# Tuning a minibinder against dihydroneopterin aldolase

The target is dihydroneopterin aldolase, a folate-synthesis enzyme, from Sphingomonadaceae. The binding site consists of a strand near its C-terminus, a neighboring helix and adjoining loops.

Target sequence: MPLQLKAAADRRPAAAVEPRRIEMTQKIIVRDIRLAADIGVYAHEIGRLQALTVHVALQVLAQKSDRLADTIDYNVIVAHASALATQRIDLIETFAQRLALACLDHPPVLEVEVQVEKPGALANGMASAQVVMKAL

Starting 66-residue binder: MSESRVTQTVRREMKVRLPGKGRVLEVTLILSVSSPGDPAEIAAALEARLERQAEVLKEIIEEFDQ

The two are predicted to dock like this:
């Protein structure tokens, strides 16, 4: 129980001589979040909701408890995405960055990956943005 | 008859410091477009968007941290 020593000397163990705690992570994946968003900068996009498909993957620190308060509810992830879809955002990469930051703001979250697909971005093509954020 | 689609993907990795916390975020942004246009022109446009978005990220983080 090496709880010490927040004010302790800044020494490090030279080797691992005691049993280590195993830190466990889990991955939470929410795929196919389909949104109607006020997004895009071209004239034909202004004033019209655009279809987005959003995928979110989180790496979270697993707790010793199965309590919901000790992890993140996937419904919270969907709520963040839905709230952003009600705001005017010009670019899908901005949407992805804002969603990633919102998810990362939850304490057990170590890494967030957000992918946003906009199939109507081009008359004869599609565009996507992907953001990976990791707190160091 | 129809032109082949070519996927152009550009990627940028950066580190951004959160104000007032000392924490650093490692951020990777990847943009992809699948379209029949000139690959070199599409890639150049995506690179310009990435460069601009790096500055936008700093602004978003400042808003978010308030």
């Amino acid at each position: 129980m090496p709880l010490q020593l927040k004010a302790a000397a800044d020494r490090r163990p030279a080797a691992a001589v005691e049993p280590r705690r195993i830190e466990m992570t889990q991955k939470i994946i929410v795929r196919d979040i389909r949104l109607a968003a006020d997004i895009g900068v071209y004239a034909h996009e202004i004033g019209r909701l655009q279809a987005l498909t959003v995928h979110v993957a989180l790496q979270v620190l697993a707790q010793k408890s199965d309590r919901l308060a000790d992890t993140i509810d996937y419904n919270v992830i969907v709520a963040h995405a839905s709230a952003l879809a009600t705001q005017r955002i010009d670019l899908i990469e901005t949407f992805a960055q804002r969603l990633a930051l919102a998810c990362l703001d939850h304490p057990p979250v170590l890494e967030v990956e957000v992918q946003v697909e906009k199939p109507g971005a081009l008359a004869n093509g599609m565009a996507s943005a992907q953001v990976v954020m990791k707190a160091l | 008859m129809s032109e082949s689609r070519v996927t152009q993907t550009v990627r940028r990795e950066m580190k951004v410091r959160l104000p007032g916390k000392g924490r650093v975020l490692e951020v990777t942004l990847i943009l992809s477009v699948s379209s029949p246009g000139d690959p070199a022109e599409i890639a150049a446009a995506l690179e310009a968007r990435l460069e601009r978005q790096a500055e936008v990220l700093k602004e978003i983080i400042e808003e978010f941290d308030q």

The binder's second strand pairs with target Met126 to Leu136, and its helix lies along target Glu93 to Asp105. Every swap is in the binder, so residues numbered above 66 are always the target's. All structures and binding effects here are computed estimates that experiments would need to confirm.

## Trial 1: p.Ser34Gln, p.Leu57Lys, p.Ile60Arg

Q: Strand residue Ser34 pairs with target Met126. In the helix, Leu57 contacts Gln97, and Ile60 contacts Arg98 and Leu101. Would these swaps be worth keeping?

A: No, predicted binding declines. Gln34 keeps the backbone bond, but Lys57 and Arg60 find no steady partners. Positive charges probably suit this partly greasy surface beside Arg98 poorly.

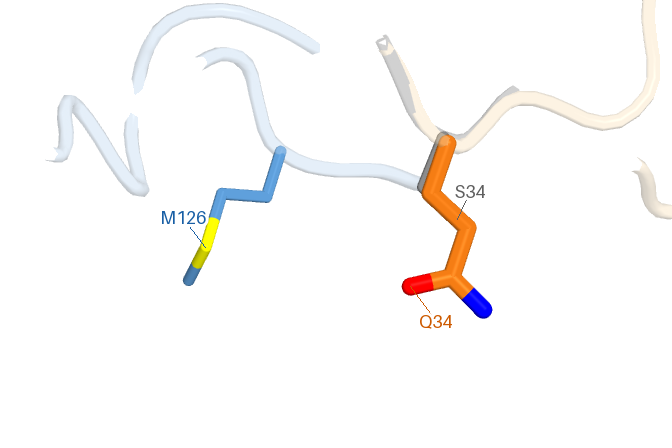
The p.Ser34Gln swap by target Met126, with the old side chain gray, the new one orange and target residues blue. The close-ups each come from a single predicted structure, whose polar contacts are dashed; the text goes by what most predictions agree on, which may be fewer bonds.

## Trial 2: p.Gln53Thr, p.Leu57Ile, p.Phe64Val

Q: In the helix, Gln53 touches target Glu93, Thr94 and Gln97, Leu57 touches Gln97, and Phe64 covers Leu101, Ala102 and Asp105. Does this variant show enhanced affinity?

A: No, modelled affinity is diminished. Thr53 hydrogen-bonds to Glu93 and Ile57 adds Met133, but Val64 loses its hold. The missing aromatic ring is a plausible cause.

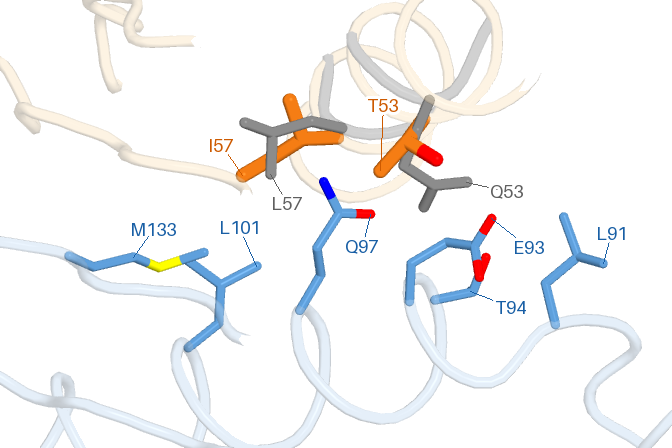
The p.Gln53Thr and p.Leu57Ile swaps near target Glu93, Thr94, Gln97 and Met133.

## Trial 3: p.Leu25Met, p.Leu31Phe, p.Ser34Met

Q: Along the strand, Leu25 contacts target Leu104 and Ala135, Leu31 contacts Glu93 and Ala129, and Ser34 pairs with Met126. Do these swaps weaken or strengthen association?

A: They are predicted to weaken it. Met25 shifts to Leu101, Leu104 and Met133, Phe31 to Ile92, Ser128 and Ala129, and Met34 stays paired. Contacts remain plentiful and do not explain the decline.

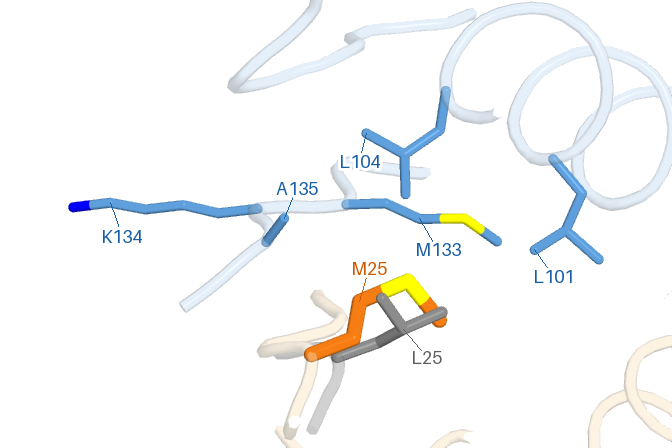
The p.Leu25Met swap among target Leu101, Leu104, Met133, Lys134 and Ala135.

## Trial 4: p.Glu26Val, p.Pro36Asp, p.Glu63Gln

Q: Strand residue Glu26 pairs with target Lys134 and touches Leu136, loop residue Pro36 touches Asn124, and helical Glu63 salt-bridges Arg98. Do these swaps leave the target more firmly bound?

A: No, about as firmly in the model. Val26 keeps both contacts, Asp36 hydrogen-bonds to Asn124, and Gln63 loses the bridge, which may be dispensable or compensated for.

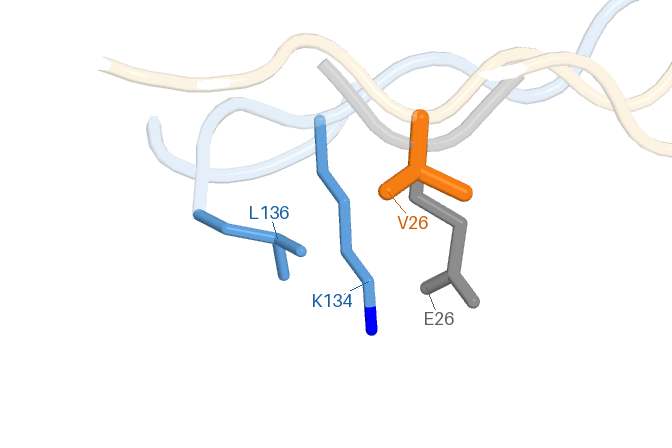
The p.Glu26Val swap beside target Lys134 and Leu136.

## Trial 5: p.Thr7Pro

Q: Loop residue Thr7 has no steady target contact. Would proline be expected to raise or lower binding?

A: Raise it, most likely, and this becomes the best design so far. Pro7 only grazes target Asn124, and binder Arg5 loses its hydrogen bond there. Farther away, binder Arg17 gains Leu136 and Arg23 gains Ala135. Proline restricts the backbone, so it may act indirectly by reseating the binder.

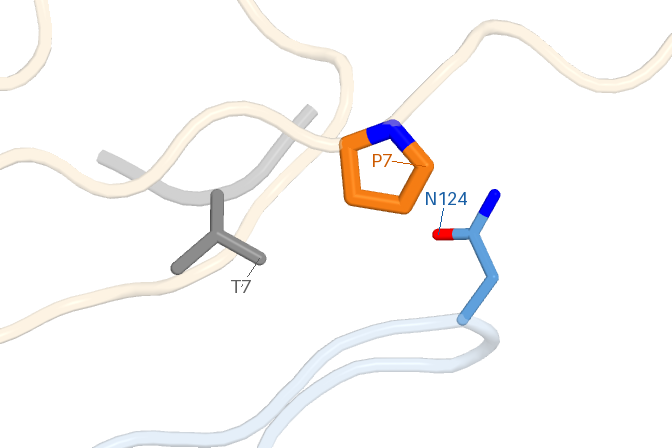
The p.Thr7Pro swap near target Asn124, with the old binder laid onto the new pose.

## Trial 6: p.Ile60Val

Q: Helical Ile60 rests against target Arg98 and Leu101. Would valine be worth adopting on top of Pro7?

A: Not especially; computed binding barely changes. Val60 keeps both contacts, suggesting that a smaller hydrophobic side chain suffices.

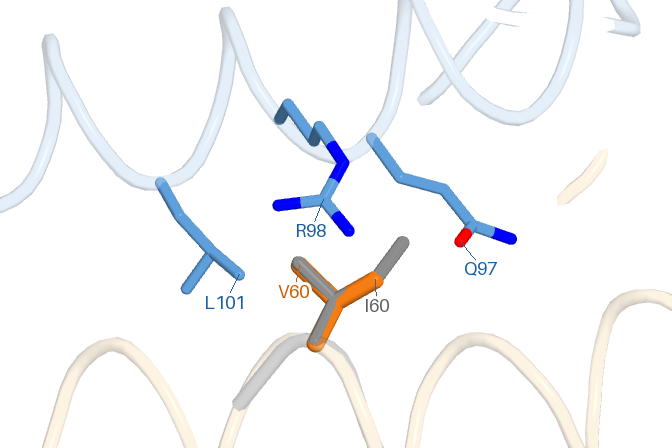
The p.Ile60Val swap by target Gln97, Arg98 and Leu101, with the old binder laid onto the new pose.

## Trial 7: p.Gly20Tyr

Q: Gly20, in the first strand, has no steady partner. Does tyrosine enhance affinity over the best design so far?

A: No, predicted affinity is comparable. Tyr20 meets target Leu101 and hydrogen-bonds to Asp105, but binder Ile60 and Ile61 lose Leu101. The gains and losses may cancel.

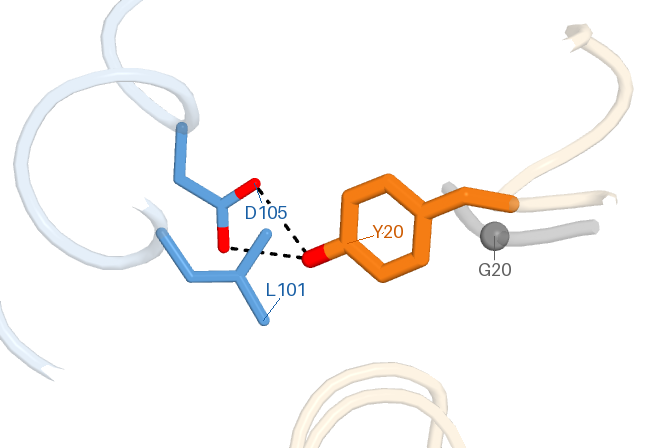
The p.Gly20Tyr swap beside target Leu101 and Asp105.

## Trial 8: p.Arg23Met, p.Glu26Lys, p.Val56Pro

Q: In the strand, Arg23 contacts target Ala135, and Glu26 contacts Lys134 and Leu136. Helical Val56 brushes Thr94. Do these swaps weaken or strengthen association?

A: Neither, by prediction. Met23 only skims Leu104 and Ala135, and Pro56 has no steady contact. Lys26 keeps both partners, so its charge reversal seems tolerable, perhaps because pairing uses the backbone.

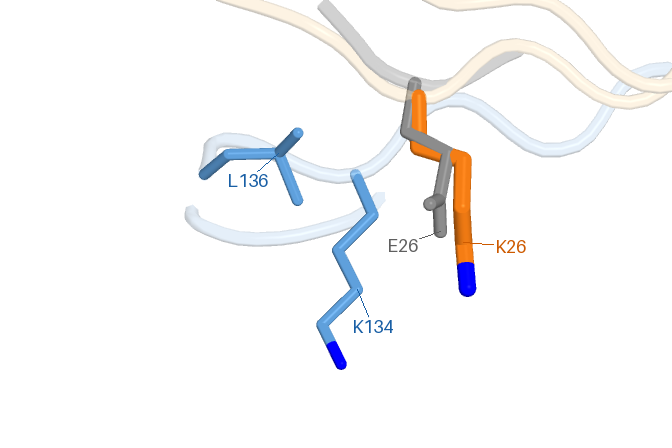
The p.Glu26Lys swap beside target Lys134 and Leu136.

## Trial 9: p.Val24Glu

Q: Strand residue Val24 pairs with and leans on target Leu136. Does glutamate leave the target more firmly bound?

A: No, just as firmly in the model. Glu24 preserves both interactions, probably because its carbon stem can touch leucine while its charge faces water.

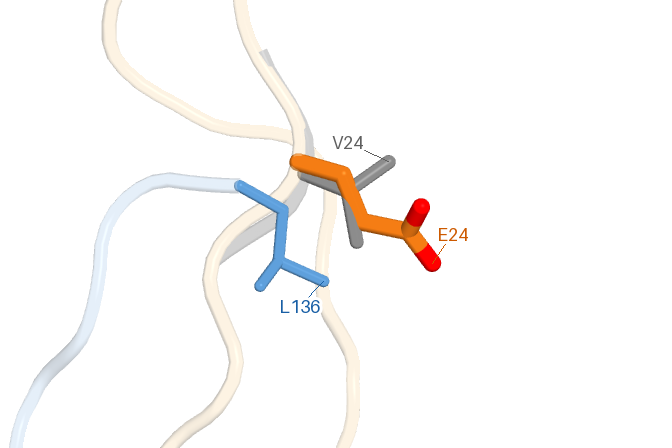
The p.Val24Glu swap next to target Leu136.

## Trial 10: p.Arg11Asn, p.Leu25Arg, p.Gln53Met

Q: Arg11, in the first strand, has no steady partner. Leu25 contacts target Ala135, and Gln53 touches Glu93, Thr94 and Gln97. Would these swaps be expected to raise or lower binding?

A: Lower it, most likely. Asn11 stays unengaged, and Met53 loses the Thr94 hydrogen bond. Arg25 now pairs with Lys134, and binder Arg23 replaces Val24 opposite Leu136, while binder Lys21 loses its salt bridge to Asp105. A charge at hydrophobic position 25 may push the strand out of register.

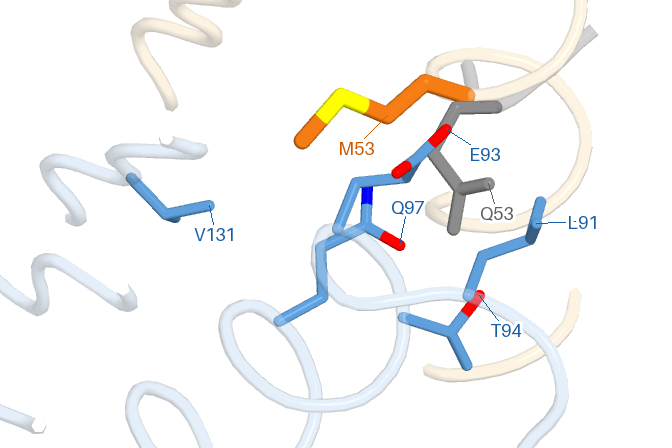
The p.Gln53Met swap near target Glu93, Thr94 and Gln97.

## Trial 11: p.Ser35Met

Q: Ser35, ending the second strand, grazes target Leu122. Would methionine be worth keeping?

A: Not especially; predicted binding hardly moves. Met35 only brushes Leu122 and Asn124, probably burying too little surface to matter.

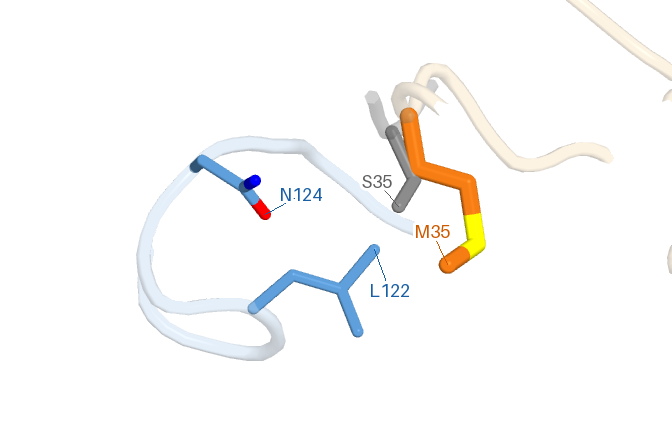
The p.Ser35Met swap near target Leu122 and Asn124.

## Trial 12: p.Arg23His, p.Glu26Arg, p.Leu31Phe

Q: Along the strand, Arg23 contacts target Ala135, Glu26 contacts Lys134 and Leu136, and Leu31 contacts Glu93 and Ala129. Does this variant show enhanced affinity?

A: No, computed affinity is greatly diminished. His23 has no steady contact, Arg26 stays paired but brings its charge near Lys134, and Phe31 adds Ile92 and Ser128. Repulsion may contribute, although Lys26 is tolerated in trial 8. Phe31 also features in trial 3's decline, hinting at crowding, but it is never tested alone.

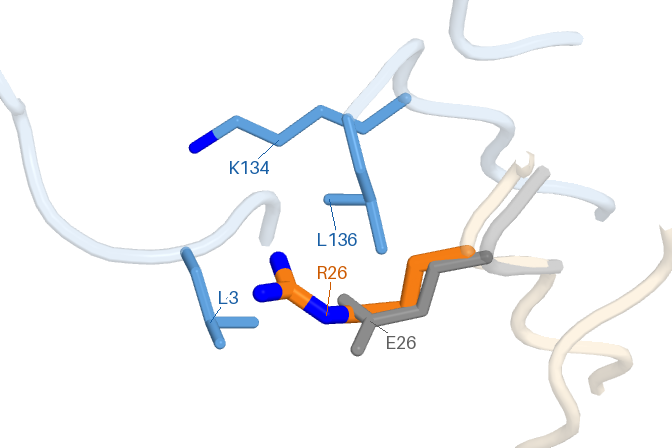
The p.Glu26Arg swap near target Leu3, Lys134 and Leu136.

## Trial 13: p.Thr28Glu, p.Ser32Glu, p.Ser34Thr

Q: Strand residues Thr28, Ser32 and Ser34 pair with target Val132, Ser128 and Met126, respectively. Do these swaps weaken or strengthen association?

A: Neither, in the model. All the pairings persist, likely because backbone hydrogen bonds depend little on these side chains.

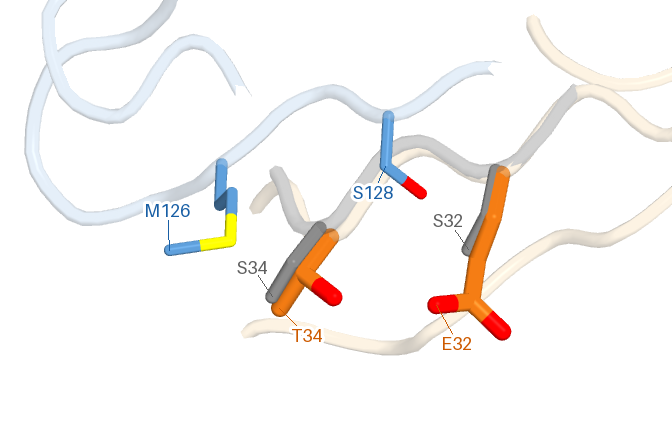
The p.Ser34Thr and p.Ser32Glu swaps opposite target Met126 and Ser128.

## Trial 14: p.Arg11Pro, p.Val27Leu, p.Glu63Gln

Q: Arg11 has no steady partner, strand residue Val27 contacts target Met133, and Glu63 salt-bridges Arg98. Do these swaps leave the target more firmly bound?

A: No, less firmly by prediction. Pro11 stays unengaged, Leu27 adds Gln97 and Val131, and Gln63 merely grazes Arg98. Binder Ile60 slips off Arg98 and Leu101. Since Gln63 is tolerated in trial 4, leucine's bulk or proline's disruption of the first strand seems the likelier cause.

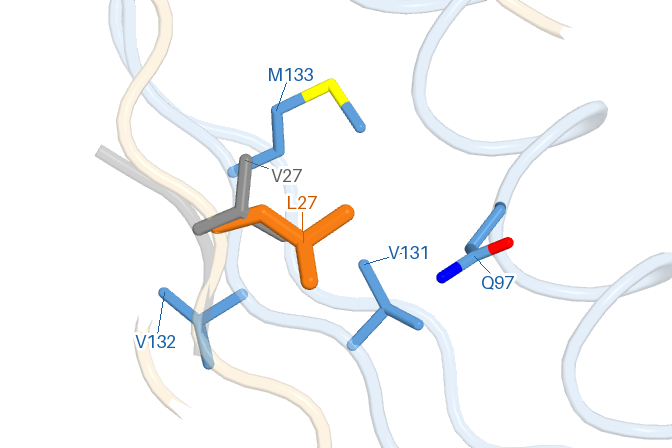
The p.Val27Leu swap among target Gln97, Val131, Val132 and Met133.

## Trial 15: p.Ser34Asn

Q: Ser34 pairs with target Met126. Would asparagine be expected to raise or lower binding?

A: Neither; binding would likely stay about the same. Asn34 keeps the backbone bond, which appears to be this position's main job.

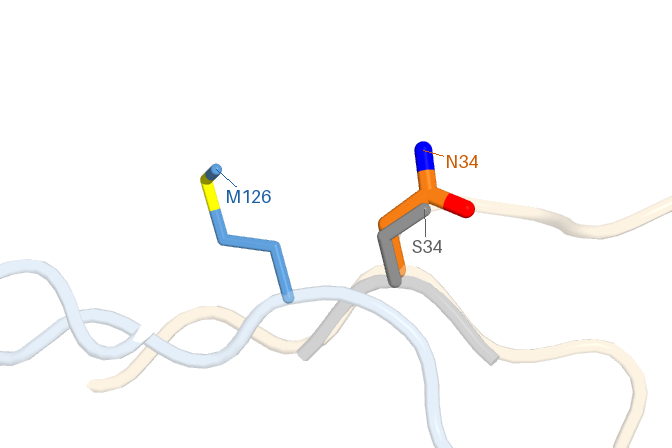
The p.Ser34Asn swap opposite target Met126.

## Trial 16: p.Glu51Arg

Q: Helical Glu51 has no steady target contact. Would arginine be worth adopting?

A: Not especially; modelled binding barely changes. Arg51 is also unengaged, so its charge presumably lies too far away to matter.

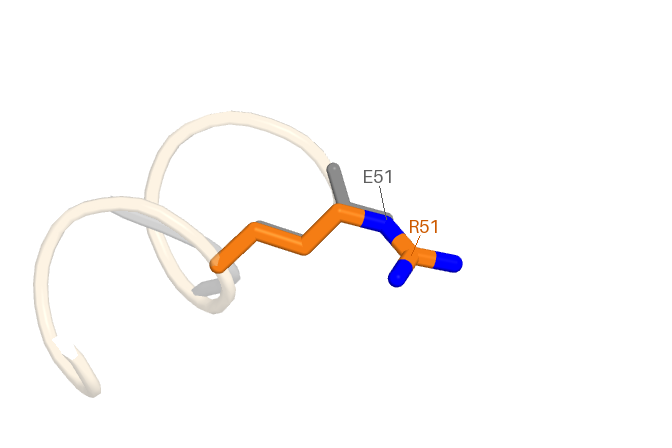
The p.Glu51Arg swap, with no target residue close enough to draw.

## Trial 17: p.Gly20Tyr, p.Gln53Gly, p.Ile60Val

Q: Gly20 has no steady partner, Gln53 touches target Glu93, Thr94 and Gln97, and Ile60 contacts Arg98 and Leu101. Does this variant show enhanced affinity over the best design so far?

A: Yes, predicted affinity is enhanced, and all three swaps are kept. Tyr20 engages Leu101 and Asp105, Gly53 makes a backbone hydrogen bond to Gln97, and Val60 holds Arg98 and Leu101. Binder Leu25, Arg49 and Val56 gain packing against Leu104, Glu93 and Thr94, respectively. Smaller side chains may let the helix settle closer. Tyr20 and Val60 are each neutral alone and Gly53 is untested alone, so no single swap earns the credit.

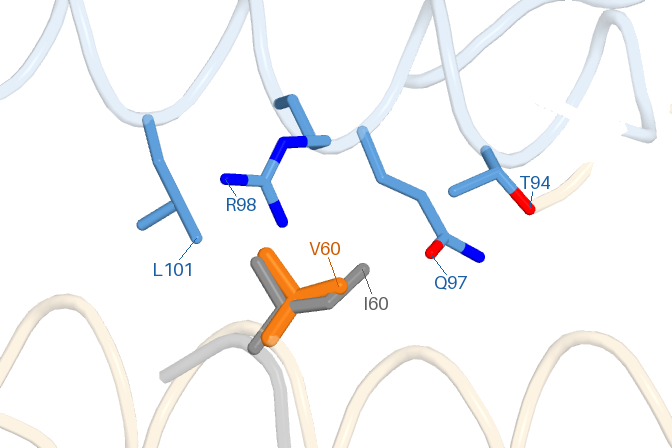
The p.Ile60Val swap by target Thr94, Gln97, Arg98 and Leu101.

## The overall best design

The best design carries p.Thr7Pro, p.Gly20Tyr, p.Gln53Gly and p.Ile60Val. It is predicted to bind far better than the start, with a confidently modelled interface.

Final sequence: MSESRVPQTVRREMKVRLPYKGRVLEVTLILSVSSPGDPAEIAAALEARLERGAEVLKEVIEEFDQ

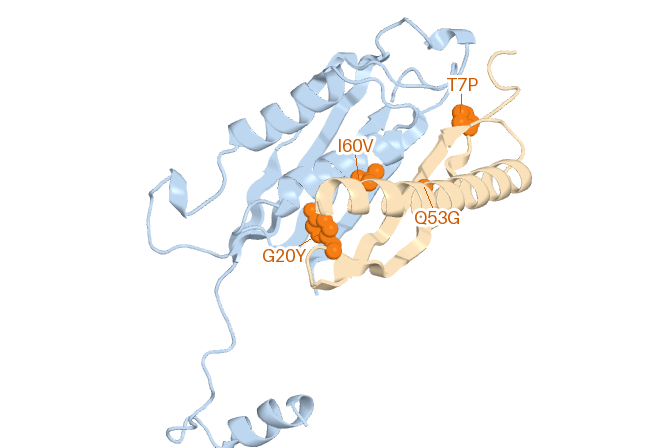
The final complex, with the target pale blue, the binder pale orange and side chains that differ from the start as orange spheres.

## What this target wants

The predictions favor a strand paired in register with target Met126 to Leu136 through binder positions 24, 26, 28, 30, 32 and 34. Several of these accept varied side chains. Between them, Leu25, Val27, Leu29 and Leu31 supply mid-sized hydrophobic packing.

Against the target helix, the predictions favor hydrophobic residues at binder positions 57 and 60 and an aromatic at 64. Arg49, Lys21 and Glu63 complement target Glu93, Asp105 and Arg98, though the last bridge may be optional. Pro7 helps, as does the combination of Tyr20, Gly53 and Val60.

On the evidence of combined swaps only, the predictions disfavor positive charges at 25, 57 and 60, extra bulk at 27 and 31, a small residue at 64, and possibly arginine at 26.